Reading a minibinder's interface, swap by swap

The target is a starvation-inducible DNA-binding protein from Bacteroidota: MKTNIGINEAGRKAVSDELAKLLADEFILYTKTRNAHWNIEGADFHTVHVFFESQYQQLEEVVDGVAERMRKIGHYAPATLTQFLQLTHLTEKLENGNNSQGYIKELLADHESIIMFLRGNITPFAEKYQDMGSSDYLTQLLETHEEMAWMLRAHLTK

The starting minibinder: SKHHYSDKELIAFLFKGFKAYMSPDRDFTRRILAEFQEYAAETASPIHLEIVNNVIEDLEEALAR

In silico complex, binder last:
Amino acid sequence: MKTNIGINEAGRKAVSDELAKLLADEFILYTKTRNAHWNIEGADFHTVHVFFESQYQQLEEVVDGVAERMRKIGHYAPATLTQFLQLTHLTEKLENGNNSQGYIKELLADHESIIMFLRGNITPFAEKYQDMGSSDYLTQLLETHEEMAWMLRAHLTK
Amino acid sequence: SKHHYSDKELIAFLFKGFKAYMSPDRDFTRRILAEFQEYAAETASPIHLEIVNNVIEDLEEALAR
Repeated sequence: MKTNIGINEAGRKAVSDELAKLLADEFILYTKTRNAHWNIEGADFHTVHVFFESQYQQLEEVVDGVAERMRKIGHYAPATLTQFLQLTHLTEKLENGNNSQGYIKELLADHESIIMFLRGNITPFAEKYQDMGSSDYLTQLLETHEEMAWMLRAHLTK
Repeated sequence: SKHHYSDKELIAFLFKGFKAYMSPDRDFTRRILAEFQEYAAETASPIHLEIVNNVIEDLEEALAR
């Protein structure tokens, strides 16, 4: 299977390696957001239960989009839980208690980690690896995660 | 009169708040701020009120710049 899209193989491989790390992080964040949805307790249960559902539904689309981006540049996406755990920079921690504030703070930190990863790759994808398409894709994801992070912050008590 | 959004309607309202927060159009931002302030004054939900007040603070900050 040979991809001829105006990016050399070394560049496509470098972009693909970073997208694999991103995919792992997105999948772990998706799983953690589902965990928050399943296990939330407290007076705000109904509000945050619905909210976490809306966020994991967005993340489901993000996961699919990242994997599809890898396919578009001629690489297979990693697709096993073992691979995701090996690649992710996120942690799977059990928080004490099942209250909204604990889940929201943890998920927010994970979104912020992904936001920093995306910012760090946008310019190199375009300039170092000559992949403006993937750089633009990361920019769109950055805006999505900034929105999702802002929505999480709106649910934090002050 | 009291007004109550469902939790799904609140999420849609928050997306509108985010668009206003990011908008360079100050008149749009002022209109959306007024909508949030109206809901804050009318809602009986202390949970929605706390969330909406967070958005109001953000919109006021955006207009102060």

Every structure and binding change here is a computer prediction, not a measurement.

1. Q: The starting design is the first template, the best design so far against which a candidate is compared. Its D7, in helix 1, hydrogen-bonds to target T47 and rests against T47 and V50. Does D7→S reduce affinity? A: Yes, predicted affinity falls sharply, and the candidate has no reliable bound arrangement. Serine can hydrogen-bond, but it may lack the reach or charge that suits aspartate to this site.

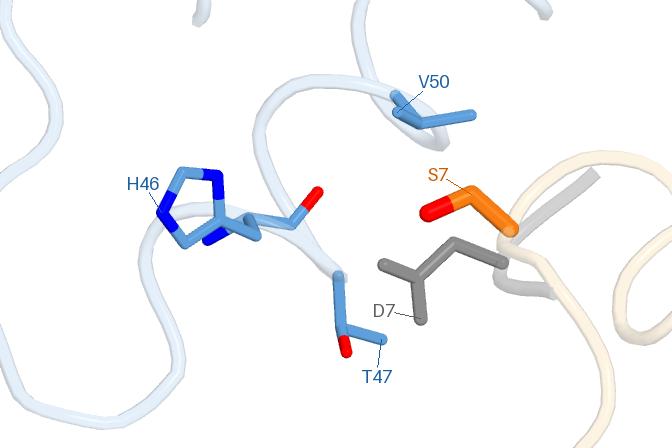
D7→S overlaid on the template's pose near target H46, T47 and V50, with the old side chain gray, the new one orange and target residues blue. Here and below, any dashes link polar atoms that lie close in one sampled model; the text goes by what most predictions agree on, which may be fewer bonds.

2. Q: In helix 3, binder N54 hydrogen-bonds to the target backbone at A154 and L156 and touches A154 and K158, while binder D58 hydrogen-bonds to target W150. What does N54→L/D58→M do to target engagement? A: Engagement is probably much weaker, with no dependable pose. Neither greasy replacement can make those hydrogen bonds, a plausible cause, though the two swaps cannot be judged separately.

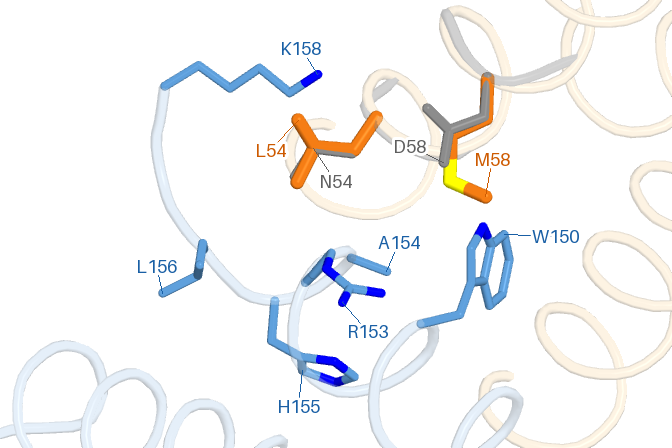
N54→L/D58→M overlaid on the template's pose near target W150, A154, L156 and K158.

3. Q: Binder I47, early in helix 3, lies against target D44 and T47. Does I47→S raise binding? A: It doesn't; it lowers predicted binding greatly. The serine gains a hydrogen bond to target T47 but gives up the packing on both residues. Apparently a branched nonpolar side chain is worth more here than a new polar contact.

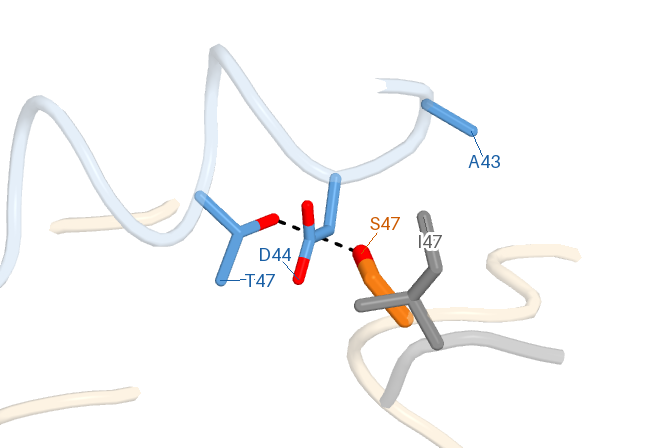
I47→S beside target A43, D44 and T47.

4. Q: Binder I51 sits within helix 3, against target A154 and H155. In your view, does I51→P make the binder stick better? A: No, it makes modelled binding far worse and leaves the pose uncertain. Proline lacks the backbone NH that a helix needs, so it may distort helix 3 as well as shrink the contact.

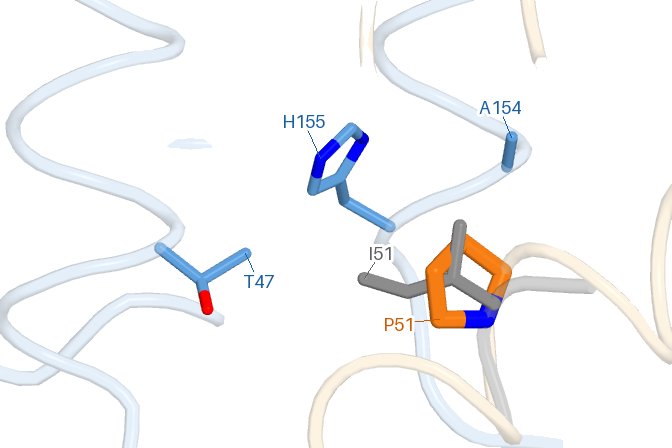
I51→P overlaid on the template's pose near target T47, A154 and H155.

5. Q: Binder H48, in helix 3, only grazes target T47. Does the H48→F candidate bind less well than the template? A: Yes, it is predicted to bind much less well and cannot be placed with confidence. So light a contact does not explain the loss. Histidine's polar ring might support the binder's own fold.

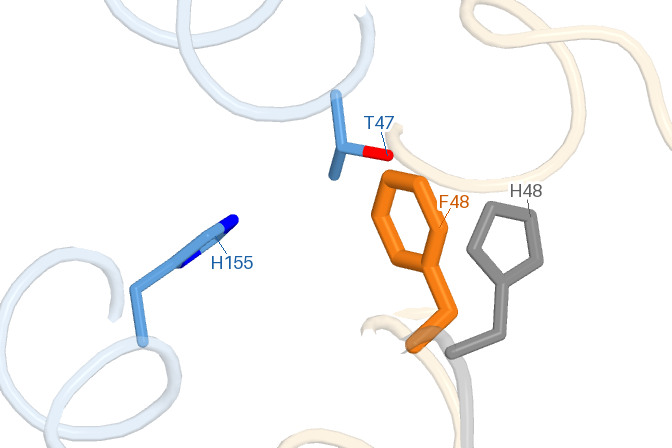
H48→F overlaid on the template's pose near target T47 and H155.

6. Q: Binder Y21, in helix 1, leans on target W150. Does Y21→F reduce affinity? A: Yes, computed affinity drops steeply, and no convincing complex emerges. The ring remains and only the hydroxyl goes. That hydroxyl has no evident hydrogen bond to the target, so the contacts leave this result unexplained.

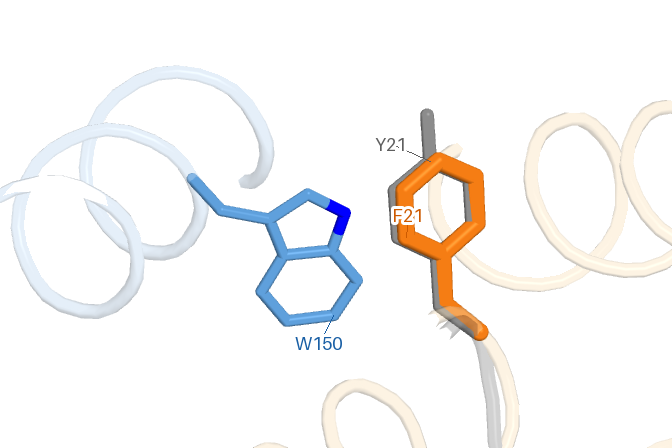
Y21→F overlaid on the template's pose near target W150.

7. Q: Binder L10, in helix 1, just brushes target T47. What consequence do you predict for engagement after L10→A? A: Probably far weaker engagement, with the binder's placement unresolved. Little direct contact is at stake, so perhaps leucine's bulk helps hold the binder's helices in position.

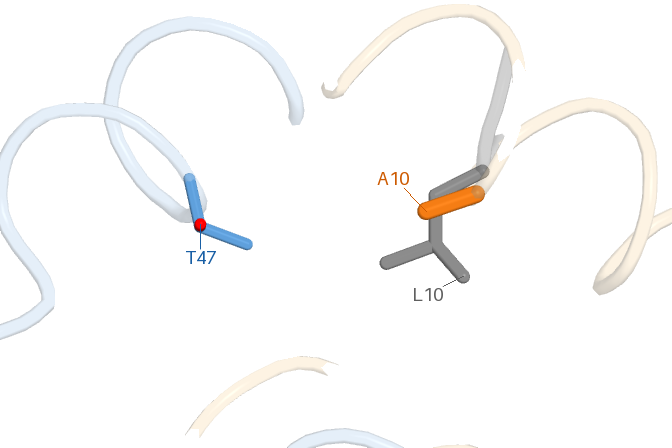
L10→A overlaid on the template's pose near target T47.

8. Q: Binder L14, in helix 1, nestles against target M151. Would you say L14→W raises binding? A: It doesn't; predicted binding falls a long way, and the model finds no trustworthy pose. Leucine and methionine make a good nonpolar pair, and tryptophan's large, rigid rings probably do not fit the same space.

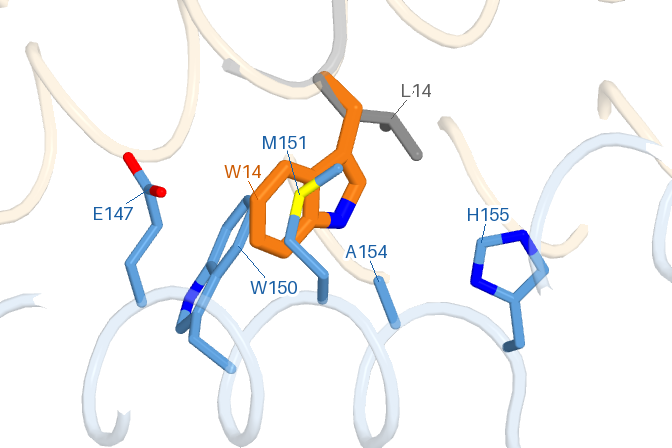
L14→W overlaid on the template's pose near target W150, M151 and A154.

9. Q: In helix 1, binder I11 covers target V50 and F51, and binder L14 meets target M151. Does I11→L/L14→R help the binder stick? A: No, it is expected to stick much worse, and its docking is unclear. Arginine brings a long, charged side chain to a greasy patch, while leucine changes the branching at position 11. Either could be responsible.

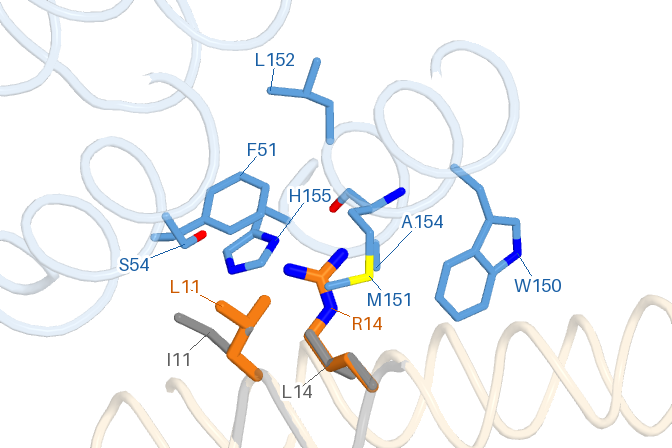
I11→L/L14→R overlaid on the template's pose near target F51, S54, W150 and M151.

10. Q: Binder I47 touches target D44 and T47, and binder D58 hydrogen-bonds to target W150. Does the I47→V/D58→P candidate bind less well than the template? A: Yes, less well in the prediction. Valine keeps both contacts, whereas proline makes no lasting contact with the target. The lost hydrogen bond and possible strain in helix 3 make proline the likelier cause, though this pair cannot establish that.

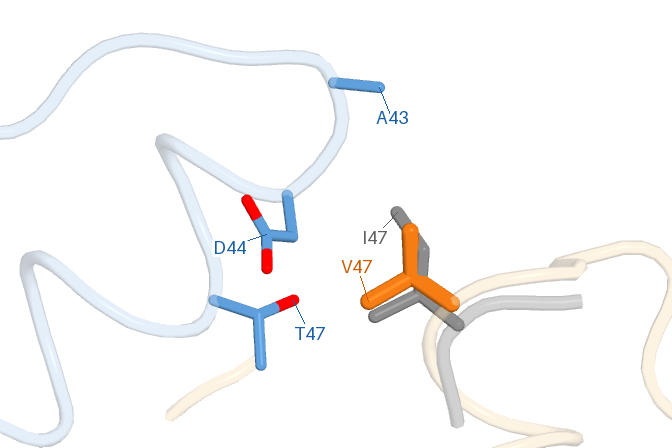
I47→V beside target A43, D44 and T47.

11. Q: Binder S45 lies in the loop before helix 3 and has no persistent contact with the target. Does S45→N reduce affinity? A: No, predicted affinity increases, and this candidate becomes the template. Asparagine also stays clear of the target, so contacts cannot account for the gain. It may settle the loop or the start of helix 3.

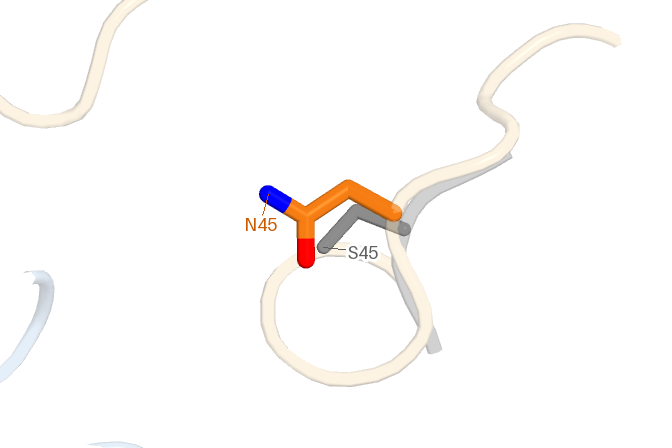
S45→N, with no target residue close enough to draw.

12. Q: In this template, F18 of helix 1 spans target E146, E147 and W150, and V55 of helix 3 also touches target W150. What happens to engagement with F18→L/V55→M? A: It probably weakens greatly, and no firm pose is found. Both swaps alter the packing around the target's tryptophan. Losing a broad aromatic ring could leave a gap, and the longer methionine could crowd the site, but neither is tested alone.

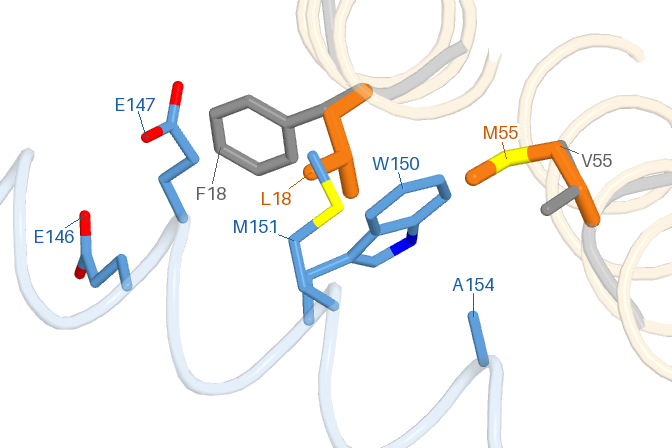
F18→L/V55→M overlaid on the template's pose near target E146, E147 and W150.

13. Q: In helix 1, binder K8 skims target V50 and binder L14 rests on target M151. Does K8→E/L14→F raise binding? A: It doesn't; modelled binding is much lower, with no credible bound position. Phenylalanine, like tryptophan and arginine, is larger than leucine, which fits the idea that position 14 has limited room. The charge reversal at position 8 may also contribute.

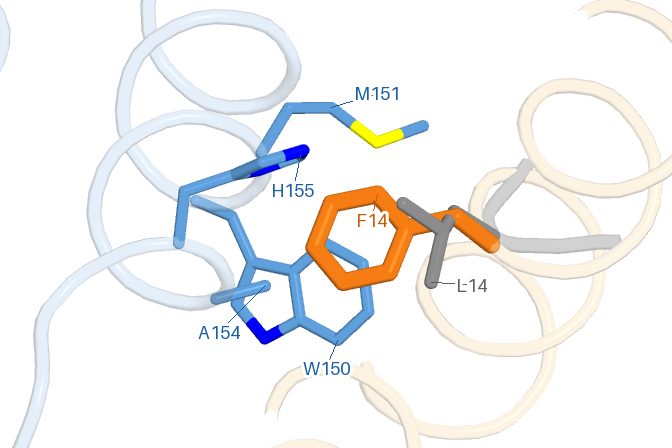
L14→F overlaid on the template's pose near target W150, M151, A154 and H155.

14. Q: Binder F13, in helix 1, makes no regular contact with the target, while binder V55 sits against target W150. Do you think F13→L/V55→A makes the binder stick better? A: Yes, it improves predicted binding, and both swaps join S45→N in the template. L13 stays off the target and A55 still touches target W150. Elsewhere, binder L14 now reaches target W150, and binder F15 reaches target Q58. Smaller side chains may let the helices seat more closely, though neither swap can take the credit alone.

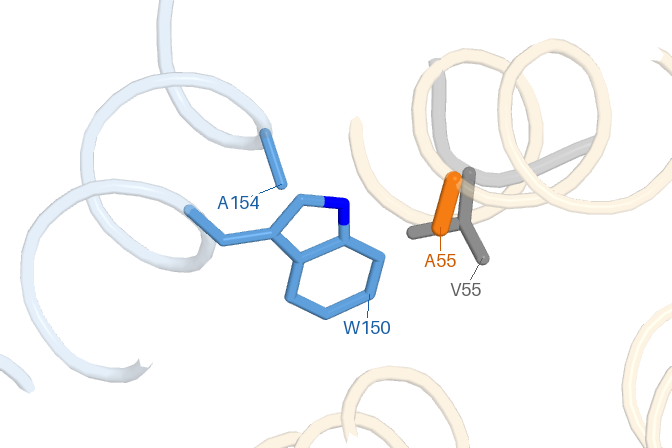
V55→A beside target W150 and A154.

15. Q: The template's D7 still hydrogen-bonds to target T47 and lies against T47 and V50. Does the D7→A candidate bind less well? A: Yes, far less well by the model's estimate, and its pose is in doubt. Alanine cannot make the side-chain hydrogen bond. Since serine also loses heavily, the site seems to need aspartate's length or carboxylate.

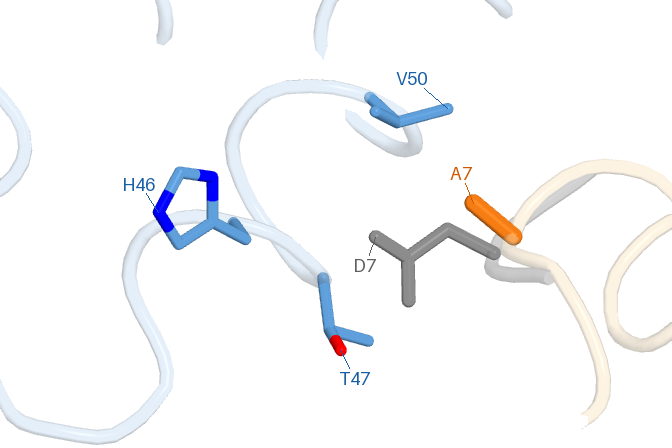
D7→A overlaid on the template's pose near target H46, T47 and V50.

16. Q: Binder A55 tucks against target W150. Does A55→E reduce affinity? A: Yes, expected affinity decreases sharply, and the complex cannot be modelled reliably. Glutamate probably forces both bulk and charge against the tryptophan. Taken with the methionine and alanine candidates, this suggests a preference for a small nonpolar residue.

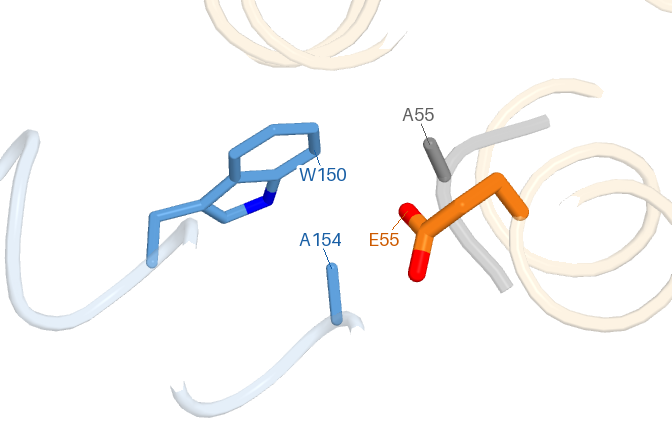
A55→E beside target W150 and A154.

17. Q: Binder I47 still packs against target D44 and T47. What do you predict for engagement with I47→V alone? A: Probably no real change, so the template keeps isoleucine. Valine holds both contacts, although binder F15 loses touch with target Q58. Unlike serine, valine seems to retain enough nonpolar surface. This also points to D58→P as the trouble in candidate 10, though the template has since changed.

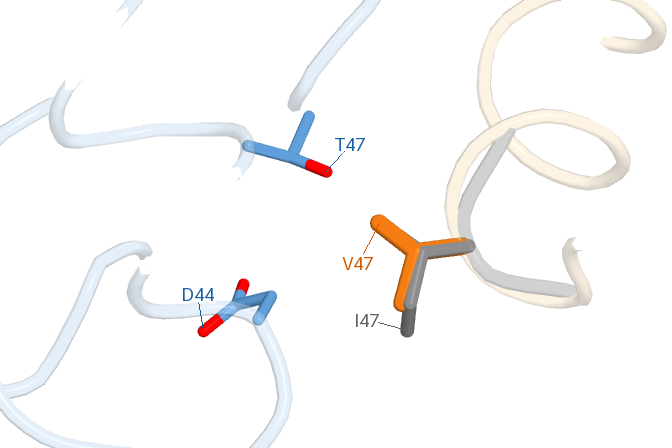
I47→V beside target D44 and T47.

18. Q: Binder F15, in helix 1, lies across target Q58, E147 and M151. Does F15→K raise binding? A: It does, according to the prediction, and the swap enters the template. Lysine keeps only the contact with target M151, so the contacts do not explain the gain. Its hydrocarbon stem can rest on methionine, and its charged tip may suit the polar surroundings near target E147, although no salt bridge appears.

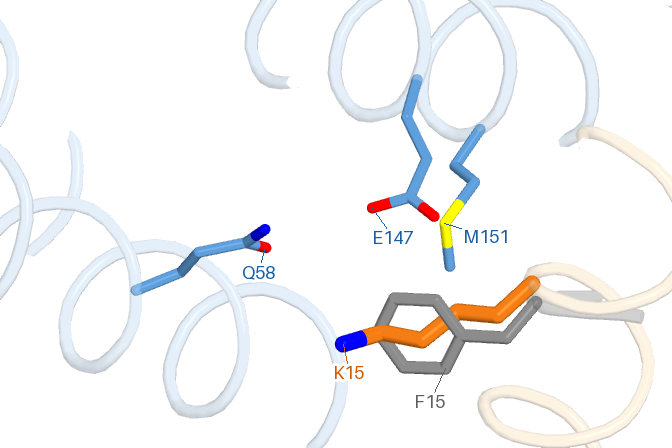
F15→K beside target Q58, E147 and M151.

The best design overall is candidate 18, carrying F13→L/F15→K/S45→N/V55→A. It is predicted to bind far better than the start, with a confidently modelled interface.

Its sequence: SKHHYSDKELIALLKKGFKAYMSPDRDFTRRILAEFQEYAAETANPIHLEIVNNAIEDLEEALAR

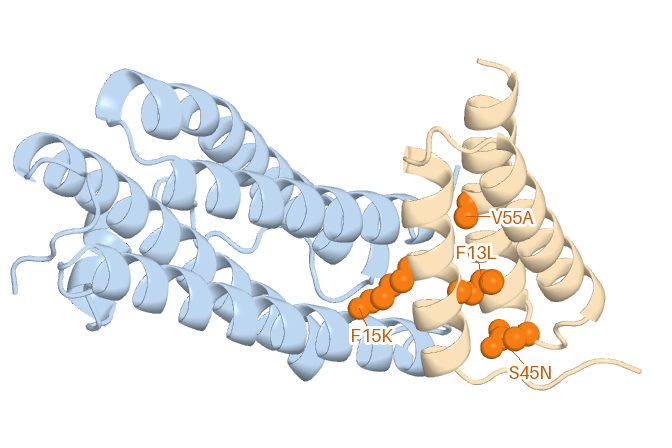
The final complex, with the target pale blue, the binder pale orange and the side chains that differ from the start as orange spheres.

The predictions favor a binder that surrounds target W150 and M151 with well-fitted side chains. Binder L14 touches both, and every candidate with a larger residue there fares much worse. Aromatic F18 and Y21 and a small A55 pack around target W150, while K15 rests on target M151. Branched nonpolar residues carry the remaining packing: binder I11 on target V50, F51 and S54, isoleucine or valine at binder position 47 on target D44 and T47, and binder I51 on target A154 and H155.

The predictions also favor keeping the polar anchors. In the final model, binder D7 hydrogen-bonds to target H46 and T47, N54 to the target backbone at A154 and L156, and D58 to target W150. Binder E57, which no candidate changes, forms a salt bridge with target K158. Of these anchors, only D7 is tested alone.

The model disfavors shortening D7, serine at binder position 47, extra bulk or charge at 14 and 55, and proline in helix 3. It also argues for keeping binder L10, H48 and the hydroxyl of Y21. Residues that contact the target lightly or not at all can still shift predicted binding in either direction.